Recognition of a Rieske domain protein by a nanobody

The surface this nanobody covers on its target, a Rieske domain-containing protein from Nitrososphaerota, is made mostly of loops. It includes a run of tyrosine, methionine and histidine, a helical patch of tryptophans and leucine, and several basic side chains. All structures and binding outcomes described here are computed predictions, not assay measurements.

Target sequence: MPRNHILHRICSSEKIKDNTFQLFTVDDTDIVVGRRNGKLFAFNNSCPHRGASLSKGELKEDNIVCYMHGYEFNVFTGKLENMKSWKKQDTWLEQNPEWRKAGDLVLYPVSEKNGSIFVDI

Starting nanobody sequence: EVQLVESGGGLVQPGRSLTLSCAASGFDVDDYDMGWYRQAPGKQRELVAAISGGLTAYADSVKGRFTISRDNAKNSIYLQMNSLRPEDTALYYCAAGQYMVDGTYWGQGTQVTVSS

Folding the sequences together gives this model.
């Protein structure tokens, strides 16, 4: 079956304060929806690095910072911006190139209409 | 508070097997990178096996003989050690780490001695 791209109403606009984000479950998909300097973003909750919940992280300027390894992803472009967890040879994380690999965030189109926030999943 | 408690060490003959266990409390093992390290007398502590998310990694010296696993329901990790050799003799430590937590949590270690 082809995927349906359906707008899902997530919440009222006021629920997402500026410079914050929240976890939502839409059907069986966990997503993060947030606002940064007035602009909405939405992305899959699973960290591209190792699947940690990005909702447990923190927003640092335009980047979501994953709590597990400190990888930073731009919330609007999805691009991996920083791998601060990389350390010298004495840690197993930094010594294994396979563990350093990460993709980009899976972004979802997000919009605001009539006081509500919608996400296309 | 945070605790890591290793068990399962012992004295065994070469070629035999042991299973090490590490029970964690104060945090969920699924939220941390977890691993086994070992230190033999006069040597530096070295990584043996690690598990993070669905990915495992092993030191070259143990590949094919050792298997790390995680049981979230028991909040524990394990090290199955097969085909043990005298050079596997060491104090084995459970370790846990995460970016948002300063430092690495270590257990007290469990001794494995492989000798005829």
């Amino acid at each position: 079956m082809p995927r349906n791209h359906i707008l899902h109403r997530i919440c009222s606009s006021e629920k997402i304060k500026d410079n914050t984000f929240q976890l939502f479950t839409v059907d069986d998909t966990d997503i993060v929806v947030g606002r940064r300097n007035g602009k909405l973003f939405a992305f899959n909750n699973s960290c591209p690095h190792r699947g940690a919940s990005l909702s447990k992280g923190e927003l640092k300027e335009d980047n979501i910072v994953c709590y597990m390894h400190g990888y930073e992803f731009n919330v609007f472009t999805g691009k991996l911006e920083n791998m601060k967890s990389w350390k010298k040879q004495d840690t197993w994380l930094e010594q294994n190139p396979e563990w350093r690999k990460a993709g980009d965030l899976v972004l979802y189109p997000v919009s605001e209409k009539n006081g509500s926030i919608f996400v296309d999943i | 508070e945070v605790q890591l408690v290793e068990s399962g060490g012992g004295l065994v003959q070469p070629g035999r097997s042991l299973t090490l266990s590490c029970a964690a409390s104060g945090f969920d093992v699924d939220d941390y990178d977890m691993g086994w390290y070992r230190q033999a007398p006069g040597k530096q502590r070295e990584l043996v096996a690690a598990i993070s998310g669905g990915l495992t990694a092993y030191a070259d010296s143990v590949k094919g003989r050792f298997t790390i696993s995680r049981d979230n329901a028991k909040n524990s990790i394990y090290l199955q050690m097969n085909s043990l050799r005298p050079e596997d003799t060491a104090l084995y430590y459970c370790a846990a780490g995460q970016y948002m937590v300063d430092g690495t949590y270590w257990g007290q270690g469990t001794q494995v001695t492989v000798s005829s």

Residues are numbered sequentially along each chain, not by an antibody scheme. At the start, the binder's CDR3 lies along target Tyr67 to Gly70, CDR1 reaches target Lys56, Tyr67 and His69, and CDR2 and the nearby framework cover target Trp92 and Trp99. Each mutant is made from the best design so far, called the parent, and compared with it. Edits always refer to the binder.

G97E adds an acidic side chain at a CDR3 position with no stable target contact. For this mutant, binding probably improves. The glutamate rests against target Trp86 and forms a salt bridge with target Lys87, plausibly putting an idle position to use. G97E is carried forward.

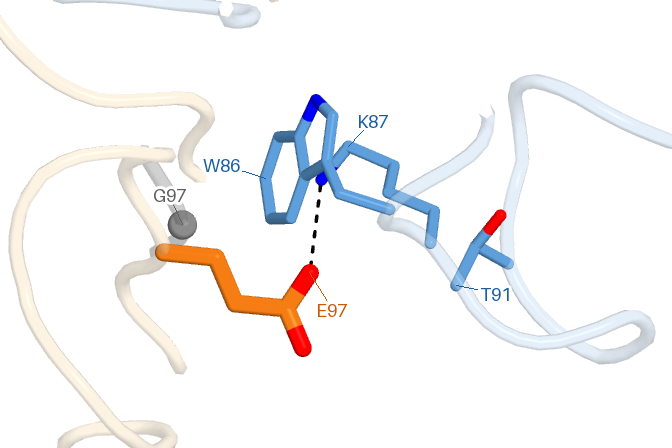
G97E near target Trp86 and Lys87, with the old residue in gray, the new in orange and the target's residues in blue. The close-ups each come from a single predicted structure, whose polar contacts are dashed; some don't hold up in repeat predictions, and the text doesn't count them.

D33I replaces a CDR1 aspartate that hydrogen bonds to target His69. Prediction places the mutant below the parent. Isoleucine touches target His69 and Trp99, but the added nonpolar contact apparently does not repay the lost hydrogen bond.

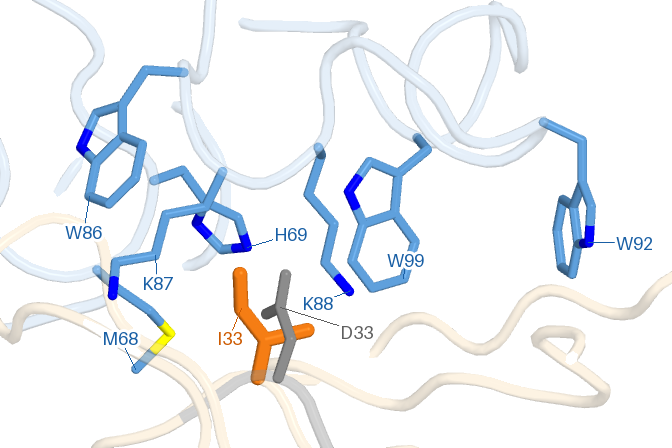
D33I beside target His69 and Trp99.

S52D changes a CDR2 serine lying against target Trp99. It may leave the binder about as potent as the parent, by prediction, and is not kept. The aspartate gains a salt bridge to target Arg50 and a hydrogen bond to target His69, perhaps offset by the cost of stripping water from a charge.

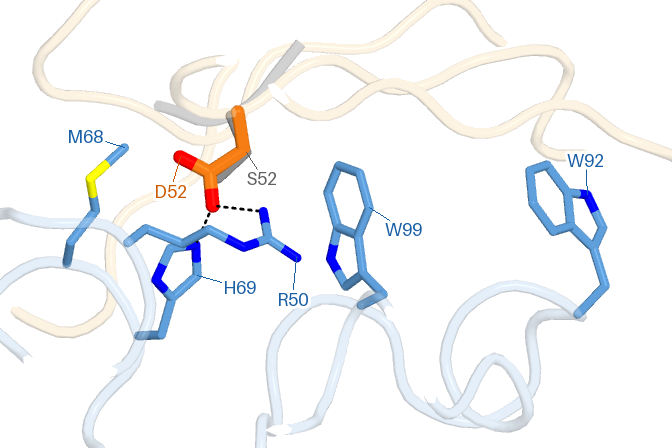
S52D with target Arg50, His69 and Trp99.

D33W puts a large ring in place of the aspartate bonded to target His69. The edit compromises predicted affinity. Tryptophan reaches target His69, Trp86 and Leu93, yet the hydrogen bond is gone and binder Tyr99 loses target Lys84 and Trp86. Bulk seems a poor substitute for the polar pairing.

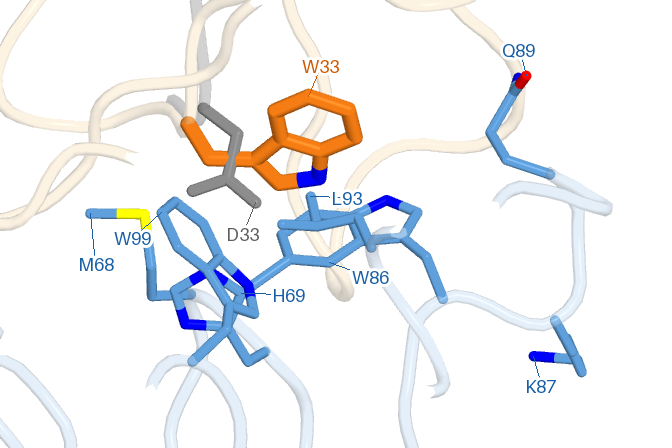
D33W among target His69, Trp86 and Leu93.

D31E+G53L+Y58R+Y99T spans all three CDRs. Binder Asp31 pairs with target Lys56 and Tyr67, binder Gly53 grazes target Arg50, and binder Tyr58 has no lasting contact. Binder Tyr99 bonds to target Met68 and Lys84 and lies against target His69, Gly70 and Trp86. Together the edits produce far looser predicted binding. No reliable pose emerges, and no single edit can be blamed.

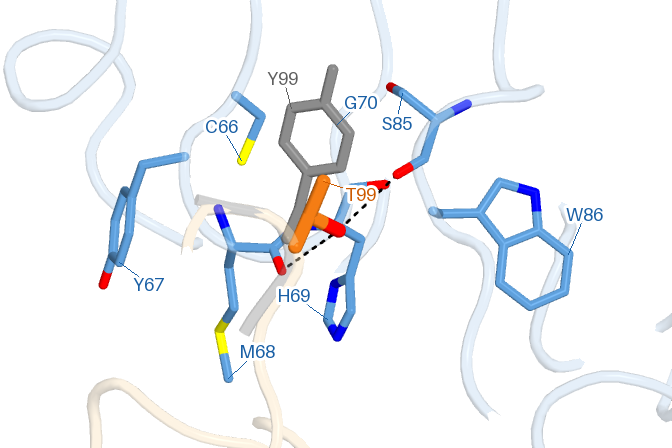
Y99T, one of the combined edits, near target Met68, His69 and Gly70.

Y99L alone replaces that CDR3 tyrosine, whose contacts extend from target Met68 to Trp86. Binding probably deteriorates sharply. Leucine keeps the backbone bond to target Met68 but loses target Gly70 and Lys84, and binder Met100 loses its backbone bond to target Tyr67. The tyrosine likely helps seat the neighboring backbone as well as making its own contacts.

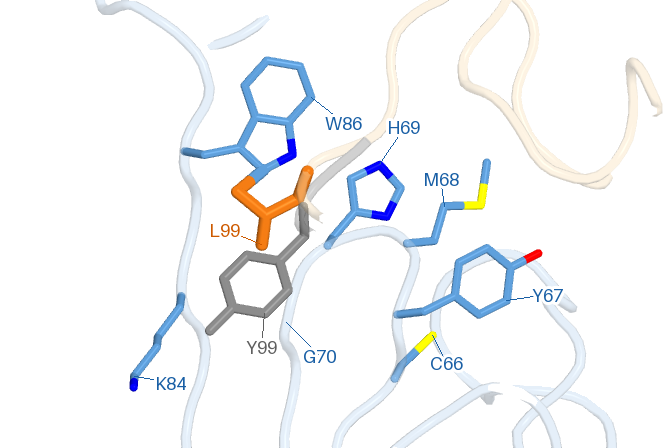
Y99L with target Tyr67 to Gly70, Lys84 and Trp86.

Q98L alters the CDR3 glutamine resting on target Tyr67 and Met68. Modelling places it far below the parent. With no dependable pose, contacts cannot explain the loss, though the neighbors' hydrophobic character is evidently no guarantee that leucine will suit.

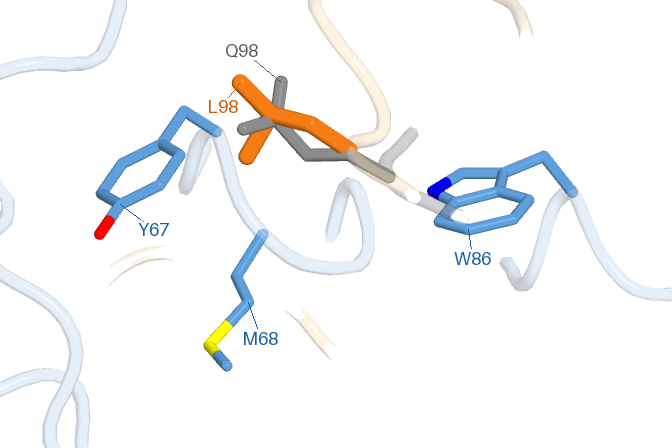
Q98L beside target Tyr67 and Met68.

L55G removes a CDR2 side chain that leans on target Arg50 and Trp99. It is expected to render the binder less potent. Glycine only brushes target Arg50, so lost packing is the likely cost.

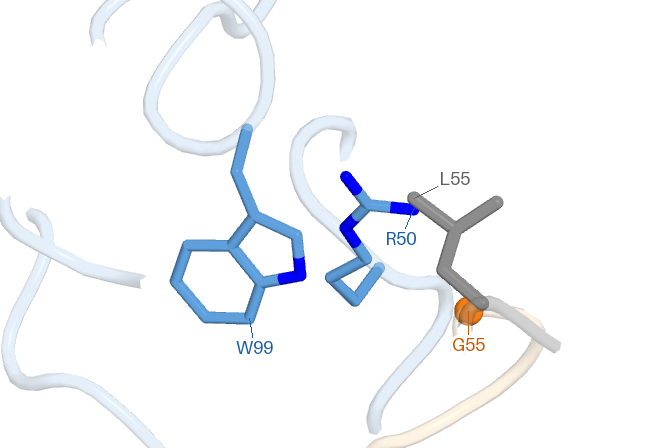
L55G facing target Arg50 and Trp99.

Y32I changes a CDR1 tyrosine that scarcely meets target Met68. The edit lowers computed affinity. Isoleucine is equally peripheral, but the pose shifts, binder Gln98 leaves target Tyr67, and binder Tyr99 loses its backbone bond to target Met68. The original ring may support CDR3 from behind.

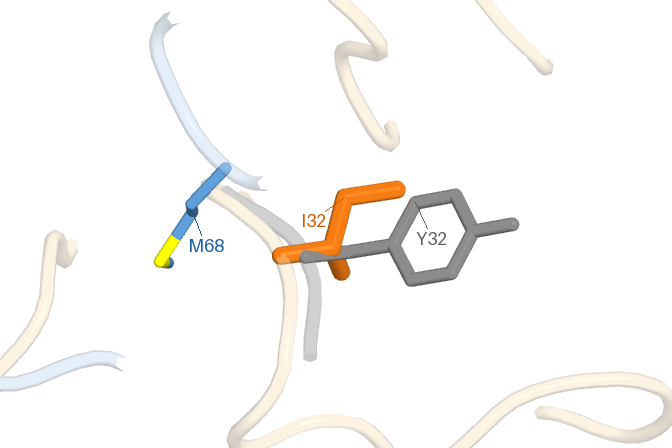
Y32I near target Met68.

Q98V puts a short, branched residue in place of the glutamine on target Tyr67 and Met68. It produces much looser modelled binding. The pose is again uncertain, but two aliphatic failures suggest that glutamine's reach or polar amide matters.

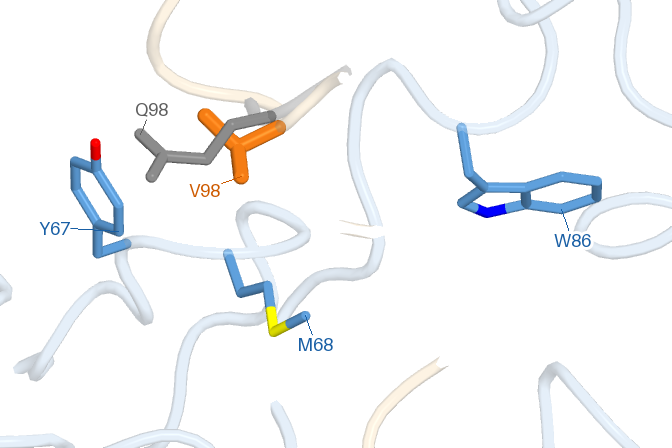
Q98V with target Tyr67, Met68 and Trp86.

D33G+A50V+S52F+E97D changes the aspartate bonded to target His69, a CDR2 alanine without steady contact, the serine on target Trp99 and the glutamate paired with target Lys87. Binding probably deteriorates greatly. The binder cannot be placed with confidence; disturbing two polar contacts may contribute, but the edits cannot be separated.

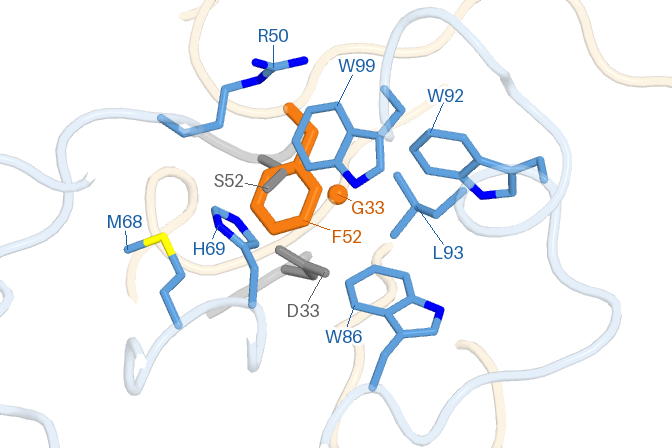
S52F and D33G near target Arg50, His69 and Trp99.

A57M lengthens a CDR2 alanine that touches target Trp92 and Trp99. The calculation ranks it below the parent. Methionine meets target Asn96 and Trp99 but gives up Trp92, while binder Tyr99 loses target Lys84 and Trp86. The new side chain may nudge the binder out of its fit.

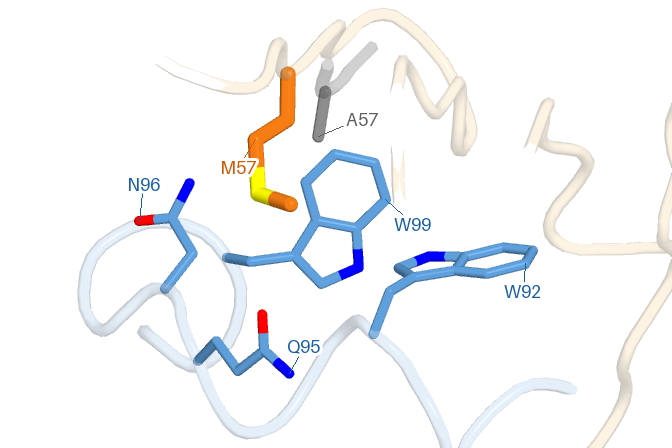
A57M among target Trp92, Asn96 and Trp99.

D33H exchanges the aspartate bonded to target His69 for a histidine. It is predicted to render the binder far less potent. No trustworthy pose shows why, but the series suggests that this site prefers a small acid, with polarity alone insufficient.

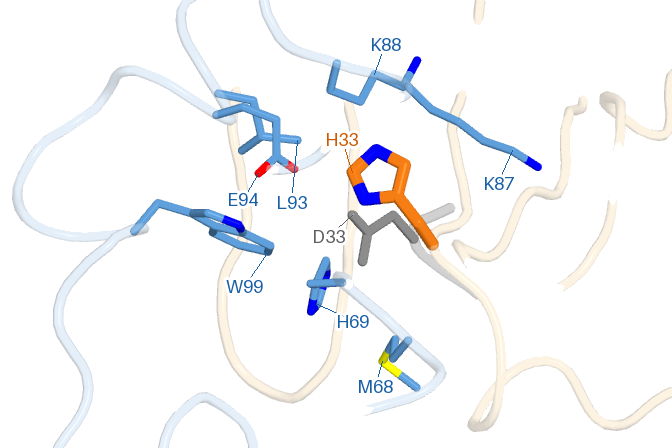
D33H near target His69, Lys87 and Lys88.

D31I replaces the CDR1 aspartate that forms a salt bridge with target Lys56 and a hydrogen bond with target Tyr67. The edit severely compromises predicted affinity. The pose is unresolved, but isoleucine's side chain can make neither bond, which is the likely cause.

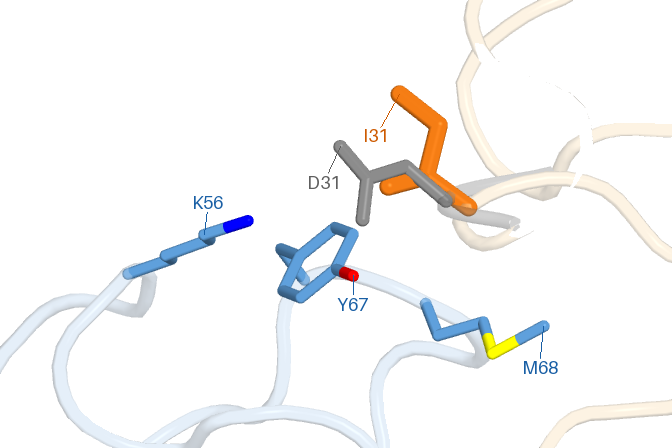
D31I beside target Lys56 and Tyr67.

A50L enlarges a CDR2 alanine that has no persistent target contact in the parent. It produces tighter computed binding. Leucine reaches target Leu93 and Trp99, and binder Ser52 gains a hydrogen bond to target His69. Filling a gap beside the hydrophobic patch probably accounts for the gain. A50L joins G97E in the parent.

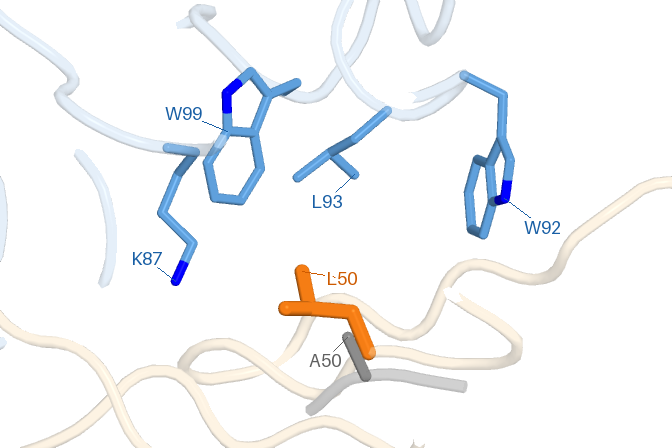
A50L facing target Trp92, Leu93 and Trp99.

S52D+G53D+L55G+A57E remodels CDR2. In the parent, the serine bonds to target His69, the glycine skims target Arg50 and Met68, the leucine covers target Arg50 and Trp99, and the alanine touches target Trp92. For this mutant, binding probably improves, and all four edits are kept.

Binder Asp52 and Glu57 now both form salt bridges with target Arg50, and the glutamate also lies along target Trp92, Leu93 and Trp99. Binder Asp53 meets target Gly51 and Ala52, while binder Gly54 bonds backbone to backbone with target Arg50. Surrounding the arginine with polar partners may explain the gain, though no edit can take sole credit. On an earlier parent S52D was neutral and L55G harmful, so context may matter.

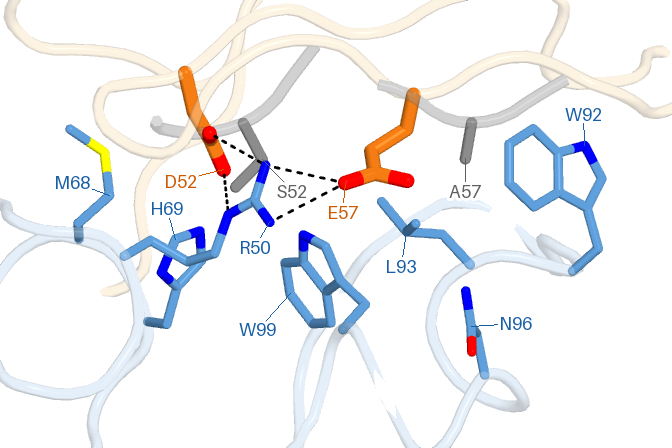
A57E and S52D with target Arg50, Trp92, Leu93 and Trp99.

Y32I+A59V+Y99E+D102V alters the tyrosine grazing target Met68, a CDR2 alanine on target Trp92, the tyrosine lying along target Tyr67 to Gly70, and a CDR3 aspartate with no regular contact. Prediction puts it far below the parent. There is no credible pose to inspect, although both tyrosines have already proved sensitive to single edits.

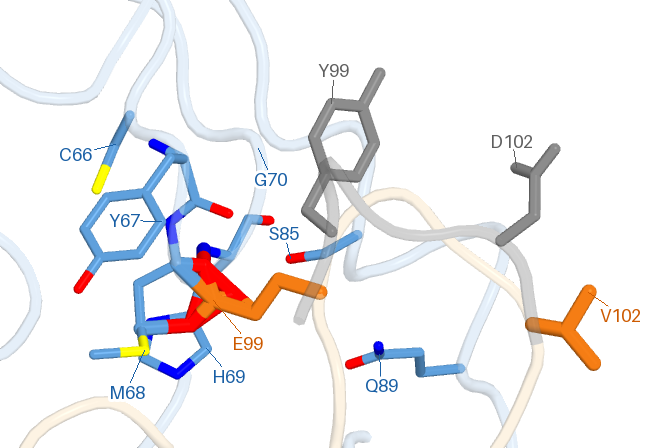
Y99E and D102V with target Tyr67 to Gly70 and Gln89.

D53L replaces the CDR2 aspartate resting on target Gly51 and Ala52. The mutant is expected to be about as potent as the parent and is not adopted. Leucine touches the same residues, suggesting that this contact does not depend on charge.

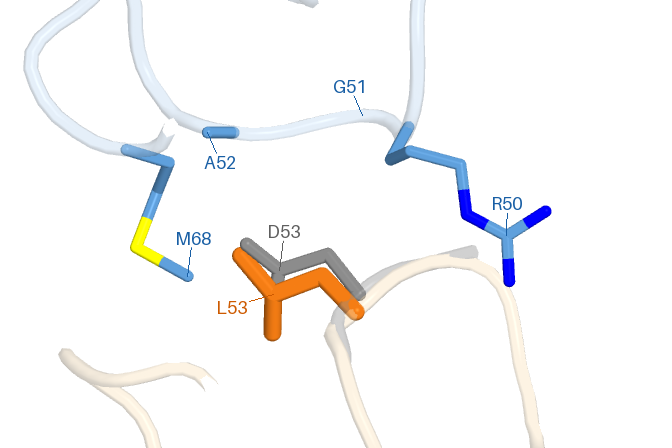
D53L beside target Gly51 and Ala52.

L50Y puts a ring in place of the CDR2 leucine touching target Leu93. The edit leaves predicted affinity about unchanged, and leucine stays. Tyrosine hydrogen bonds to target His69 and contacts target Trp86, Leu93 and Trp99. These extra contacts bring no clear gain, perhaps because leucine already fills the space adequately.

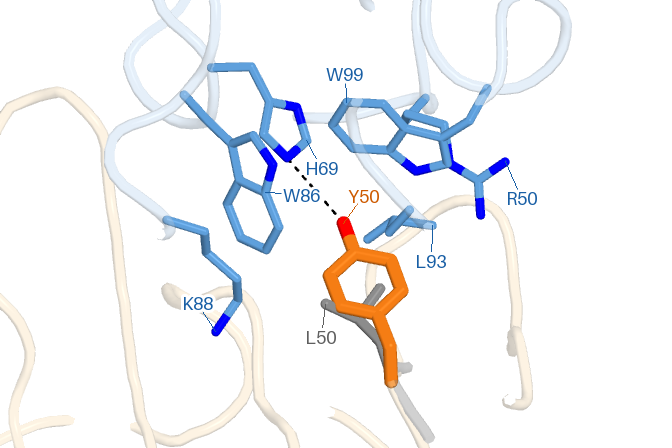
L50Y among target His69, Trp86, Leu93 and Trp99.

The best design is A50L+S52D+G53D+L55G+A57E+G97E, predicted to bind far better than the starting nanobody. In its confidently modelled interface, binder Asp33 and Glu97 both form salt bridges with target Lys88.

Final sequence: EVQLVESGGGLVQPGRSLTLSCAASGFDVDDYDMGWYRQAPGKQRELVALIDDGGTEYADSVKGRFTISRDNAKNSIYLQMNSLRPEDTALYYCAAEQYMVDGTYWGQGTQVTVSS

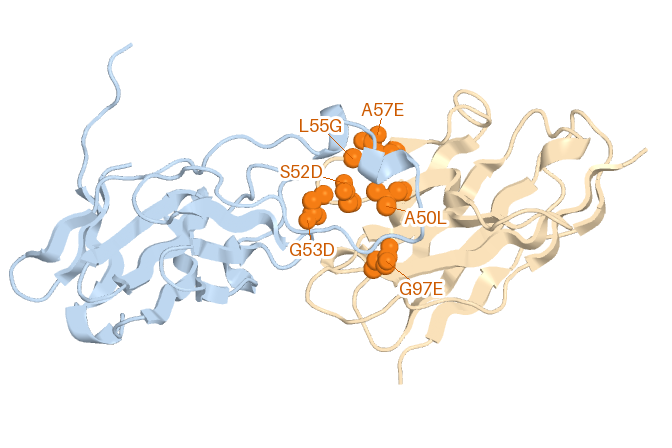
The final complex, with the target in pale blue, the binder in pale orange and side chains that differ from the start as orange spheres.

The predictions favor a binder whose CDR3 backbone pairs with target Tyr67 and Met68, with Gln98, Tyr99 and the apparently supporting Tyr32 of the binder preserved. They favor acids facing the target's basic and polar groups: binder Asp31 at target Lys56, binder Asp33 at target His69, binder Glu97 near target Lys87 and Lys88, and, as part of a jointly remodelled CDR2, binder Asp52 and Glu57 around target Arg50. Binder position 50 suits a large side chain, leucine or tyrosine, against target Leu93, while binder position 53 accepts aspartate or leucine. In the binder, they disfavor hydrophobic replacements at 31, 33 and 98, histidine at 33, aliphatic residues at 32 and 99, methionine at 57, and removal of Leu55 on its own.